Target, a YlxR domain-containing protein from Bacillota: MRKIPQRTCIVCGEKIDKKNLIRVVKNKEGEVFYDPTGKANGRGAYLCGSDECTEAILKKNALNRAFKMEIDEAVKLKIMDDVKNAKK

Starting antibody Fv: VH: EVQLVQSGAEVKKPGESLKISCKGSGYDFEDYDIGWVRQMPGKGLEWMGLIDIADDFAEYSPSFQGQVTISADKSITTAYLQWSSLKASDTAMYYCAREDNVTTGTLDSWGQGTLVTVSS VL: DIVMTQTPLSSPVTLGQPASISCRSSQSLQNYEGIYELSWLQQRPGQPPRLLIYEASTRFSGVPDRFSGSGAGTDFTLKISRVEAEDVGVYYCMQSLFLPETFGGGTKVEIK

Co-folded model of the target and the binder:
Amino acid sequence: MRKIPQRTCIVCGEKIDKKNLIRVVKNKEGEVFYDPTGKANGRGAYLCGSDECTEAILKKNALNRAFKMEIDEAVKLKIMDDVKNAKK
Amino acid sequence: EVQLVQSGAEVKKPGESLKISCKGSGYDFEDYDIGWVRQMPGKGLEWMGLIDIADDFAEYSPSFQGQVTISADKSITTAYLQWSSLKASDTAMYYCAREDNVTTGTLDSWGQGTLVTVSS
Amino acid sequence: DIVMTQTPLSSPVTLGQPASISCRSSQSLQNYEGIYELSWLQQRPGQPPRLLIYEASTRFSGVPDRFSGSGAGTDFTLKISRVEAEDVGVYYCMQSLFLPETFGGGTKVEIK
Repeated sequence: MRKIPQRTCIVCGEKIDKKNLIRVVKNKEGEVFYDPTGKANGRGAYLCGSDECTEAILKKNALNRAFKMEIDEAVKLKIMDDVKNAKK
Repeated sequence: EVQLVQSGAEVKKPGESLKISCKGSGYDFEDYDIGWVRQMPGKGLEWMGLIDIADDFAEYSPSFQGQVTISADKSITTAYLQWSSLKASDTAMYYCAREDNVTTGTLDSWGQGTLVTVSS
Repeated sequence: DIVMTQTPLSSPVTLGQPASISCRSSQSLQNYEGIYELSWLQQRPGQPPRLLIYEASTRFSGVPDRFSGSGAGTDFTLKISRVEAEDVGVYYCMQSLFLPETFGGGTKVEIK
């Protein structure tokens, strides 16, 4: 039987079908970026896509905690913009 | 009940390969990472790295990068630590522990340890 | 890498008396939510480590209330209010703010 995989939003903690989540990836080179395909190689951090959780990228540094690293503010701003534009 | 059960003690010679295992039960295996910790005889704890089970992605302490391989098999809820060529200095106790990637309480469940002895 | 420094190396204690263990980090362990990513582990002789305290001061499930953690920034303390025979072992602090996760050198608590 087909089973829809779920992941947990790193901000709000809700489990949501993976296809409805936003994936941000950290690859083996340490680059952090929005992954619209869901297939980029690396460690994924997932967001539910609500405005509150998307803003947490910058306001709460949610990605810093998820990836246990410092992330440049410019990188976080770009990711947040990419996520917002993808929801249009 | 959350349990991590490790494979049994190993006695090896320098140059031999080894793969030890850590089987998780009592929780959703994909929701957590598995970390590996070395304790050399009479010494403290050293974090070696972890495997992100959900994304099948390993991260390593710089001290262990290139020295070991960390992997997992989700279908049998098992993580692995592997050497391609053991050295006498690899003699140690190796623990696996559950890493919480959602909250802040990490290393909250530990395996019993696998003693690896490497001598000629 | 964040360096974790524990003192003392050894803490001989009379049964029923308090013990205090210090841990200092090379940089602040505060995350952006104001939480300290600092844990305390206990390793009894011949046993794997177990989690006692996380987020600097929160007791893990099943840990007796004689164990308490405190501290902020770079300075943290584990206290045992009245040491019991079962508390003999080595105690480690650990940071999980940044990879690699790092441990303090350990403090041996023993009965004198």

The site was rich in lysine and arginine. In the starting design, acidic residues of CDR-H1 paired with target Arg7, Lys15 and Arg43, while CDR-H2 gathered around Arg43 and reached Arg23, Lys26 and Tyr46. CDR-L1 met the helix carrying Asn61 and Arg65, and CDR-L3 lay along Lys68, Met69 and Glu70.

Binder residues carry H: or L: for the heavy or light chain, and target residues have no prefix. Numbering is sequential along each chain. All structures and outcomes here were computed, not measured. Each variant was built on the working design, the best one up to that point.

The binder with H:Val102Ile/L:Phe98Ser was predicted to underperform the starting design. In CDR-H3, isoleucine packed against Thr8, which valine had only grazed. In CDR-L3, however, serine gave up the phenylalanine's packing along Lys68, Met69 and Glu70, and L:Tyr32 lost Asn64. The missing light-chain surface probably outweighed the heavy-chain gain.

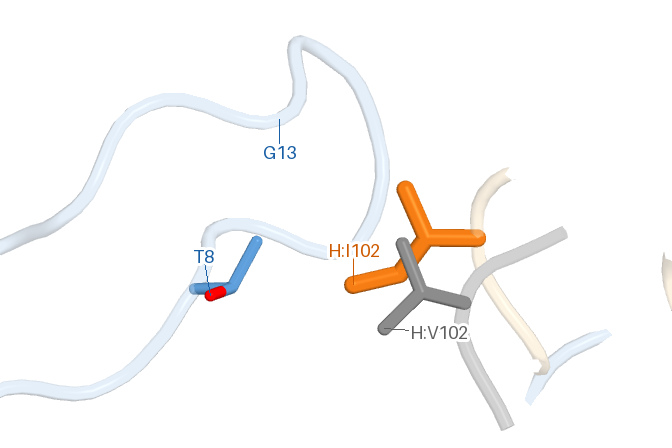
H:Val102Ile near Thr8 and Gly13, with the old side chain in gray, the new one in orange and target residues in blue. Each close-up shows one of several predicted models, with close polar atoms joined by dashes; the text counts only contacts that most of the models share.

For H:Asp55Leu/H:Glu59Asp, binding was expected to be far weaker than the working design's. In CDR-H2, H:Asp55 had formed a salt bridge with Arg23 and hydrogen bonds to Tyr46 and the Gly44 backbone, while H:Glu59 had paired with Lys26 and Arg43. Leucine cannot make such bonds, and aspartate has less reach than glutamate. Either could have mattered, but the variant could not be placed reliably on the target.

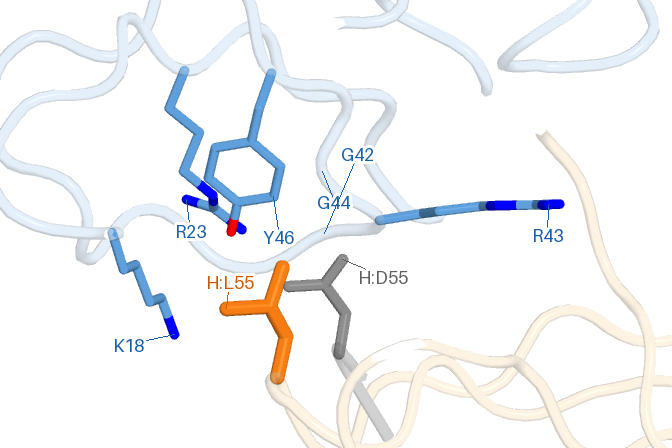
H:Asp55Leu among target Arg23, Arg43, Gly44 and Tyr46.

When H:Val102Ala/L:Ser96Asn was introduced, the computed verdict was essentially no change, and the starting design was kept. Alanine lost the valine's faint contact with Thr8 and Arg65. L:Asn96 made a backbone hydrogen bond to Lys68, which serine had only brushed. Elsewhere, the H:Asp28 salt bridge to Lys15 disappeared, as did an unfavorable approach of H:Lys74 to Arg7, so gains and losses may have cancelled.

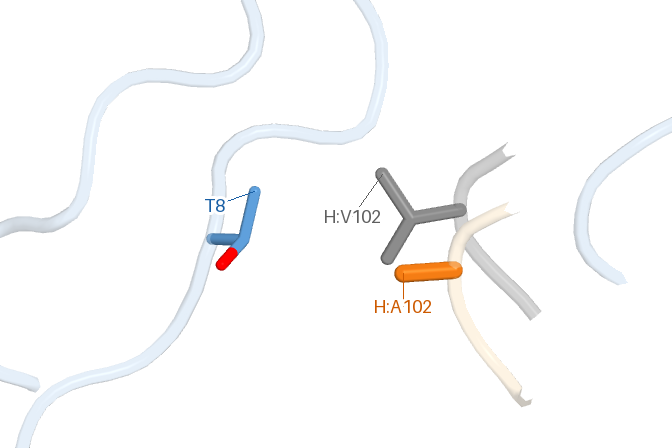
H:Val102Ala beside target Thr8.

Once H:Phe57Asp/L:Tyr32Glu was in place, the modelled binder held the target far more loosely. H:Phe57 had rested against Lys28, Gly42 and Arg43, and L:Tyr32 against Asn61 and Asn64. No dependable arrangement emerged with the acidic replacements. Even on this basic surface, extra negative charge apparently could not make up for the loss of both aromatic rings.

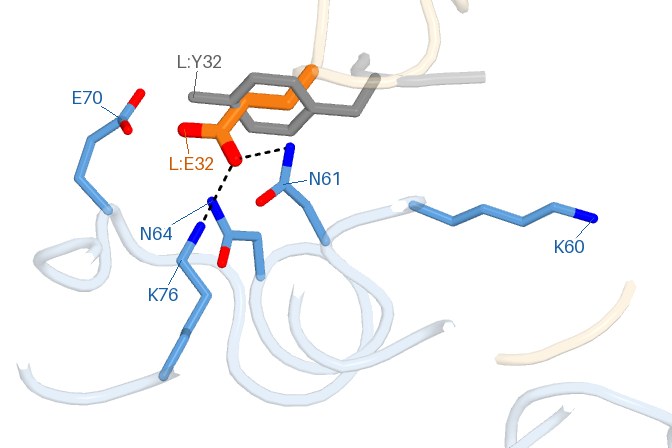
L:Tyr32Glu near target Lys60, Asn61 and Asn64.

According to the model, L:Ser96Thr/L:Phe98Leu likely enhanced binding, and it became the working design. L:Thr96 made a backbone hydrogen bond to Lys68, and L:Leu98 narrowed the phenylalanine's broad contact to Met69, a natural partner for an aliphatic side chain. L:Tyr32 exchanged Asn64 for Lys60, Ala62 and Arg65, while H:Asp28 parted from Lys15 and H:Lys74 from Arg7. The light chain may have seated better, though neither mutation could be credited alone.

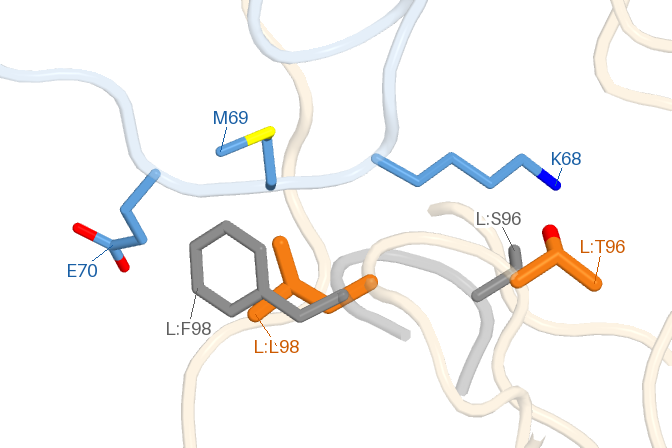
L:Ser96Thr and L:Phe98Leu alongside target Lys68, Met69 and Glu70.

With H:Asp55Glu/H:Asn101Tyr applied, predicted binding was reduced. Glutamate kept the bonds to Arg23, Gly44 and Tyr46 and also reached Arg7. In CDR-H3, tyrosine turned a marginal contact with Arg43 into a hydrogen bond and leaned on Lys68. However, H:Glu30 lost its own salt bridge to Arg7, and H:Asp52 its packing against Arg43. The larger side chains may have gained contacts at their neighbors' expense.

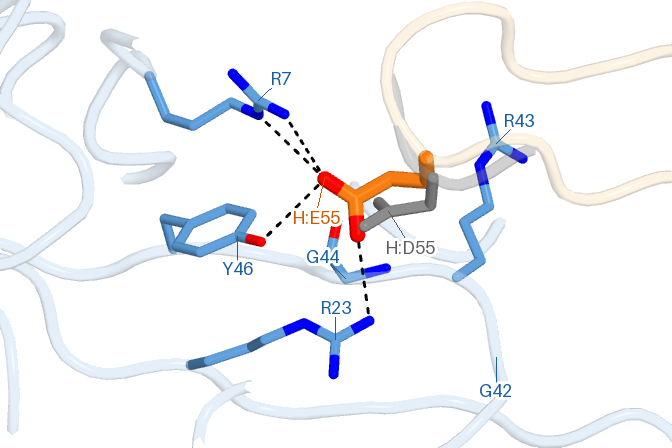
H:Asp55Glu with target Arg7, Arg23, Gly44 and Tyr46.

The binder with H:Thr103Tyr/L:Leu98Gln fell short of the working design in the prediction. Threonine had scarcely reached Arg65, whereas tyrosine packed against it and hydrogen-bonded to the Gly13 backbone. Glutamine lost the leucine's hold on Met69 and only skimmed Lys68 and Glu70. As with serine earlier, a polar residue at L:98 was a plausible cost that new CDR-H3 contacts did not repay.

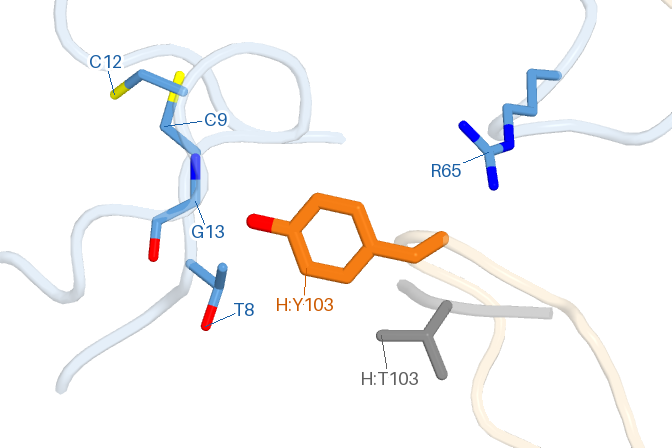
H:Thr103Tyr near target Thr8, Gly13 and Arg65.

For H:Asp55Arg/H:Phe57Val, the expectation was much weaker binding than the working design's. Arginine put a positive charge where aspartate had paired with Arg23, and valine removed the ring that had covered Asn27, Lys28, Gly42 and Arg43. Repulsion and lost packing were both reasonable explanations, but the new geometry was too uncertain to read.

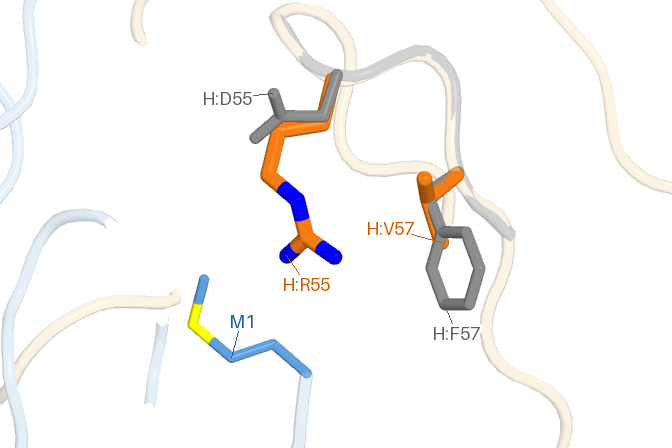
H:Asp55Arg/H:Phe57Val with target Met1, the old binder laid onto the new pose.

When L:Tyr32Ser/L:Leu99His was introduced, computed binding stayed about level, and the pair was not carried forward. Serine replaced the tyrosine's packing on Lys60, Asn61, Ala62 and Arg65 with a hydrogen bond to the Lys60 backbone. Histidine, like leucine, lay against Lys68 and shared a backbone-to-backbone hydrogen bond with it. That bond needs no particular side chain, which may explain the tolerance at L:99.

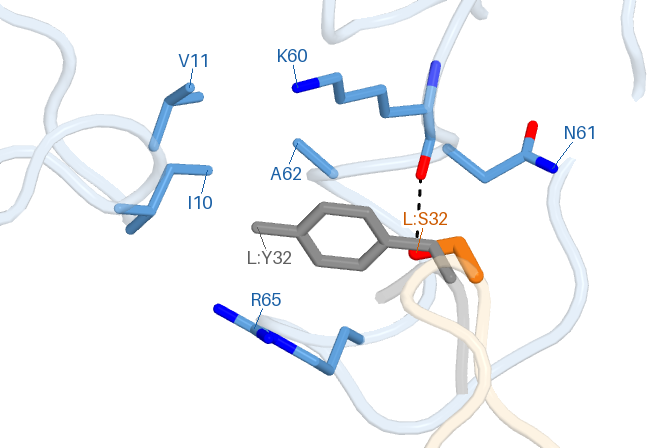
L:Tyr32Ser beside target Lys60, Asn61, Ala62 and Arg65.

Once it carried H:Leu50Trp/H:Asp55Leu, the binder was predicted to bind much more loosely. H:Leu50 had sat at the edge of Arg43, where tryptophan might have crowded CDR-H2. Leucine at H:55 again removed the polar partner of Arg23, Gly44 and Tyr46. The modelled complex was too uncertain to show what either new residue did.

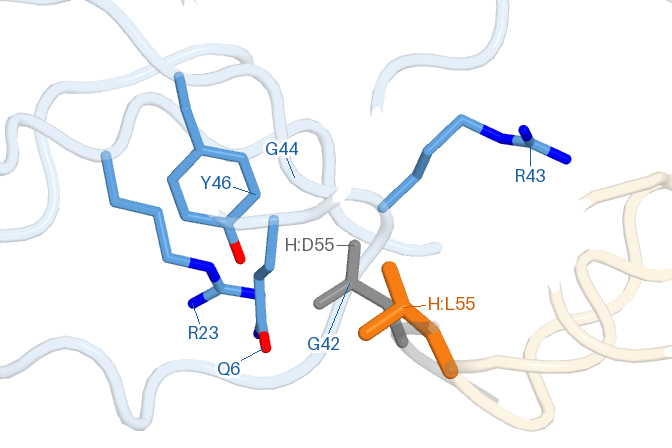
H:Asp55Leu, from the variant with H:Leu50Trp, near target Arg23, Arg43 and Tyr46.

By the model's account, H:Leu50Asp/H:Asp55Leu likely diminished binding severely. Aspartate at H:50 could in principle have complemented Arg43, yet no trustworthy placement resulted. H:Asp55Leu had now fared badly with three different partners, suggesting that a hydrophobic group was poorly tolerated beside Arg23 and Tyr46, although it had not been tested alone.

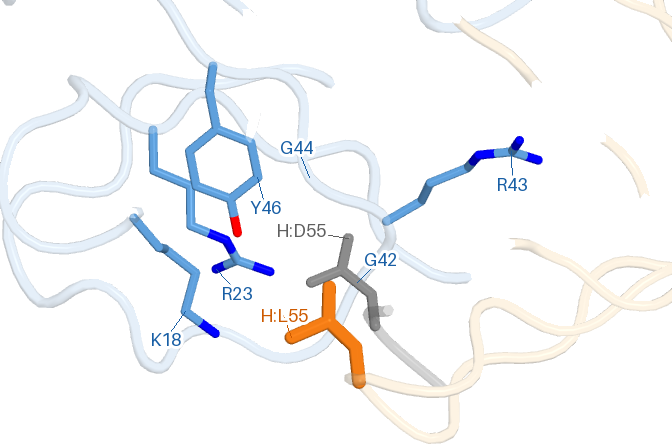
H:Asp55Leu, from the variant with H:Leu50Asp, near target Arg23, Gly44 and Tyr46.

With H:Asp55Arg/L:Leu99His applied, modelled binding was greatly reduced. The binder found no convincing position, so its new contacts were unknown. Histidine at L:99 had preserved the Lys68 contacts in an earlier, neutral variant. Suspicion therefore fell on H:Arg55, a long cation replacing the short anion that had faced Arg23.

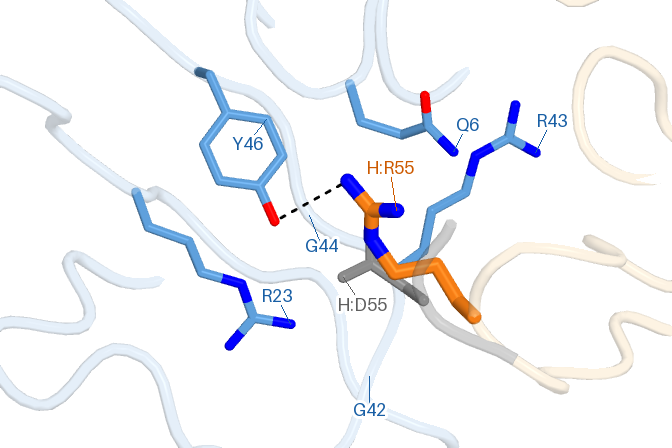
H:Asp55Arg among target Arg23, Arg43, Gly44 and Tyr46.

The binder with H:Asp55Asn/H:Glu99Leu was predicted to outbind the working design and replaced it. Asparagine, close to aspartate in size, hydrogen-bonded to Arg23 and Tyr46, so the salt bridge appeared dispensable. In CDR-H3, a glutamate with no steady target partner became a leucine just touching Lys68, perhaps lowering the cost of shedding water. H:Asp31 gained hydrogen bonds to Thr8 and H:Glu30 packed against Arg7, while L:Glu101 lost its salt bridge to Lys68 and L:Tyr32 left Ala62 and Arg65. Each mutation's share remained unresolved.

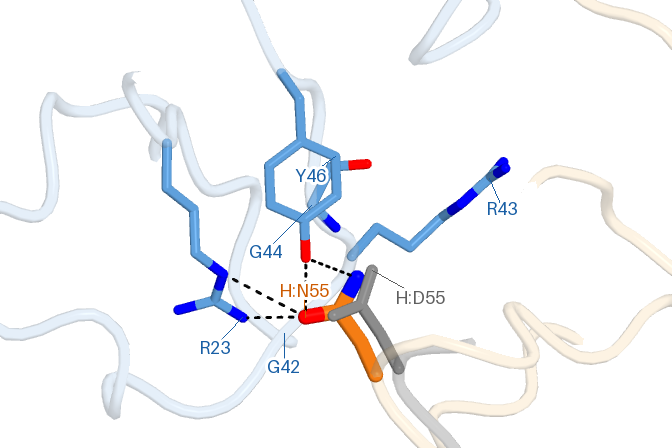
H:Asp55Asn with target Arg23, Arg43, Gly44 and Tyr46.

For H:Asp31Thr/L:Leu97Asn, expected binding was far below that of the new working design. In CDR-H1, aspartate had bonded to both the side chain and backbone of Thr8 and paired with Lys15, whereas threonine made no lasting contact. L:97 stayed marginal near Lys68. The binder shifted, and although H:Phe57 reached Asn27, H:Glu30 lost packing on Arg7 and H:Asp52 lost its Arg43 packing and Gly44 hydrogen bond. This suggested that H:Asp31 helped position the heavy chain.

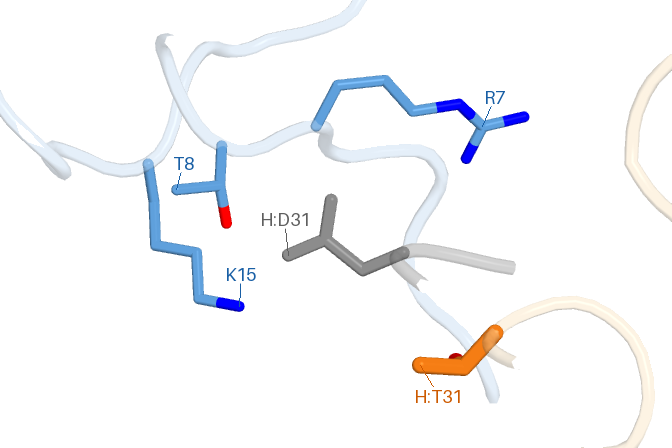
H:Asp31Thr beside target Arg7, Thr8 and Lys15.

When L:Tyr32Ile/L:Leu97Tyr was introduced, the computed verdict was improvement, and both mutations joined the working design. Isoleucine packed against Lys60 and Asn61, where tyrosine had by then engaged only Asn61. L:Tyr97 packed on Glu70 and hydrogen-bonded to it, while leucine had merely grazed Lys68 and Met69. L:Glu33 also gained a salt bridge to Lys60, L:Glu37 a hydrogen bond to Asn61, and H:Phe57 contact with Asn41. Both light-chain loops may have contributed.

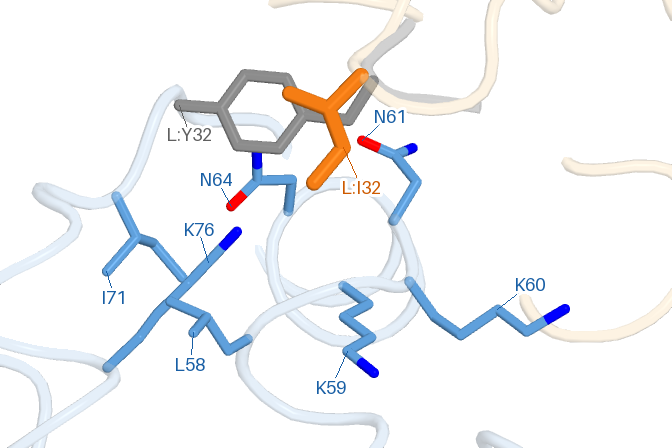
L:Tyr32Ile near target Lys59, Lys60, Asn61 and Asn64.

Once L:Glu37Leu/L:Tyr97Leu was made, the binder's predicted grip was far looser. L:Leu37 could keep neither the glutamate's salt bridge to Arg65 nor its hydrogen bond to Asn61, and the return to leucine at L:97 released Glu70. Some heavy-chain contacts with Arg7, Thr8 and Asn41 also went. Renewed bonds from L:Thr96 and L:Glu101 to Lys68 seemingly could not compensate.

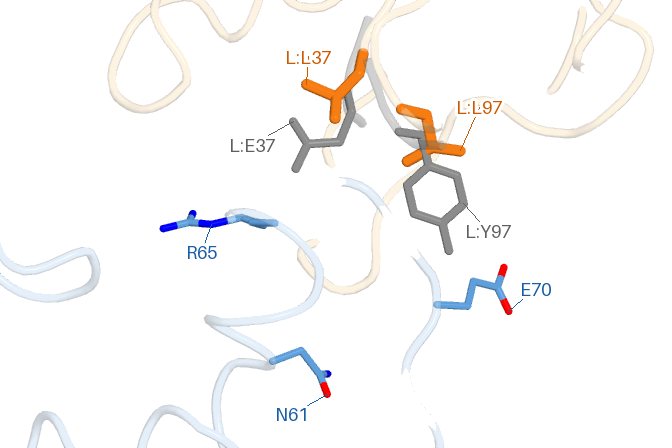
L:Glu37Leu and L:Tyr97Leu with target Asn61, Arg65 and Glu70.

Going by the model, H:Asp28Arg/L:Glu55Trp likely diminished binding. H:Asp28 had paired with Lys15 in the working design. Arginine instead packed against Gln6 and bonded to its backbone, but brought positive charge close to Arg7 and Lys15. In CDR-L2, tryptophan gave up the glutamate's salt bridge to Arg65 and found no stable partner. Poorer charge matching was the probable cause.

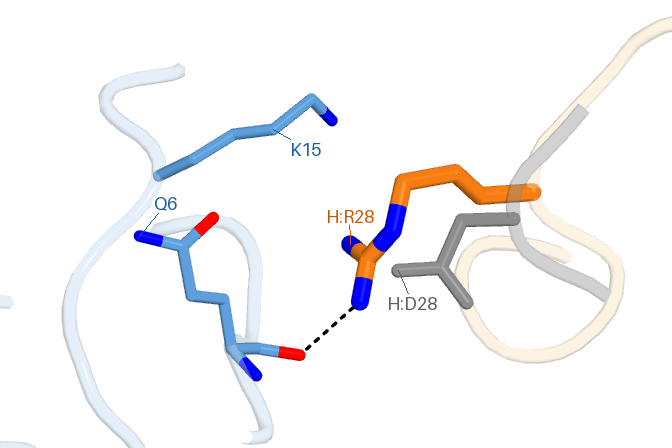
H:Asp28Arg near target Gln6 and Lys15.

With H:Asn55Val/L:Leu98Phe applied, computed binding dropped sharply. Valine's side chain could not replace the asparagine's hydrogen bonds to Arg23 and Tyr46, and phenylalanine displaced a leucine lying against Met69 and Glu70. No reliable complex emerged. Since the starting design had accommodated L:Phe98, valine was the likelier cause.

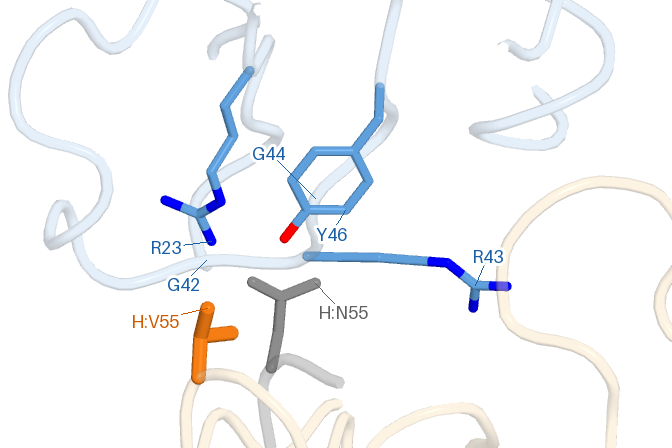
H:Asn55Val among target Arg23, Arg43, Gly44 and Tyr46.

The best design overall carried H:Asp55Asn/H:Glu99Leu/L:Tyr32Ile/L:Ser96Thr/L:Leu97Tyr/L:Phe98Leu. It was predicted to bind far better than the start, with a confidently modelled interface.

Final design: VH: EVQLVQSGAEVKKPGESLKISCKGSGYDFEDYDIGWVRQMPGKGLEWMGLIDIANDFAEYSPSFQGQVTISADKSITTAYLQWSSLKASDTAMYYCARLDNVTTGTLDSWGQGTLVTVSS VL: DIVMTQTPLSSPVTLGQPASISCRSSQSLQNIEGIYELSWLQQRPGQPPRLLIYEASTRFSGVPDRFSGSGAGTDFTLKISRVEAEDVGVYYCMQTYLLPETFGGGTKVEIK

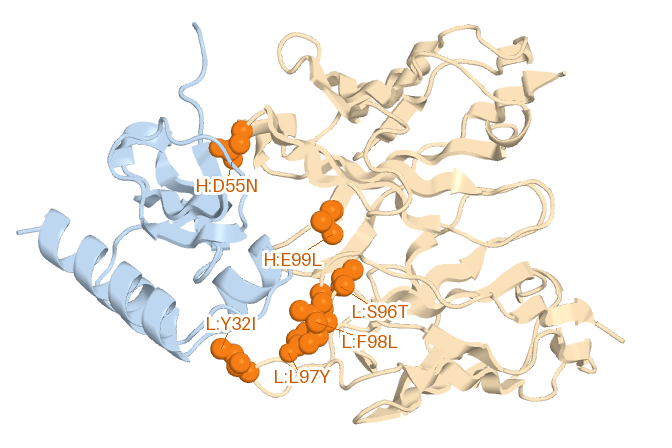
The whole final complex, with the target in pale blue, the binder in pale orange and side chains that differ from the start as orange spheres.

The predictions favored acidic side chains placed directly opposite the target's basic ones: H:Asp28 and H:Asp31 at Lys15, H:Glu30 at Arg7, L:Glu33 at Lys60, and L:Glu37 and L:Glu55 at Arg65. Arg43 was enclosed by H:Asp33, H:Asp52 and H:Glu59, together with the ring of H:Phe57. At H:55, facing Arg23 and Tyr46, the preference was for a short hydrogen-bonding residue, asparagine or aspartate.

On the light chain, the favored combination had isoleucine at L:32 against Lys60 and Asn61, threonine at L:96 against Lys68, tyrosine at L:97 reaching Glu70, and leucine at L:98 on Met69. L:99 held Lys68 through its backbone with either leucine or histidine. Because mutations came in pairs, these preferences for single positions remained inferences.

The predictions argued most consistently against hydrophobic or positive residues at H:55. They also disfavored variants that put a polar residue at L:98, removed the H:57 ring, or gave up the acids facing Lys15 and Arg65. Larger CDR-H3 residues added contacts, but did not rescue variants that lost established ones.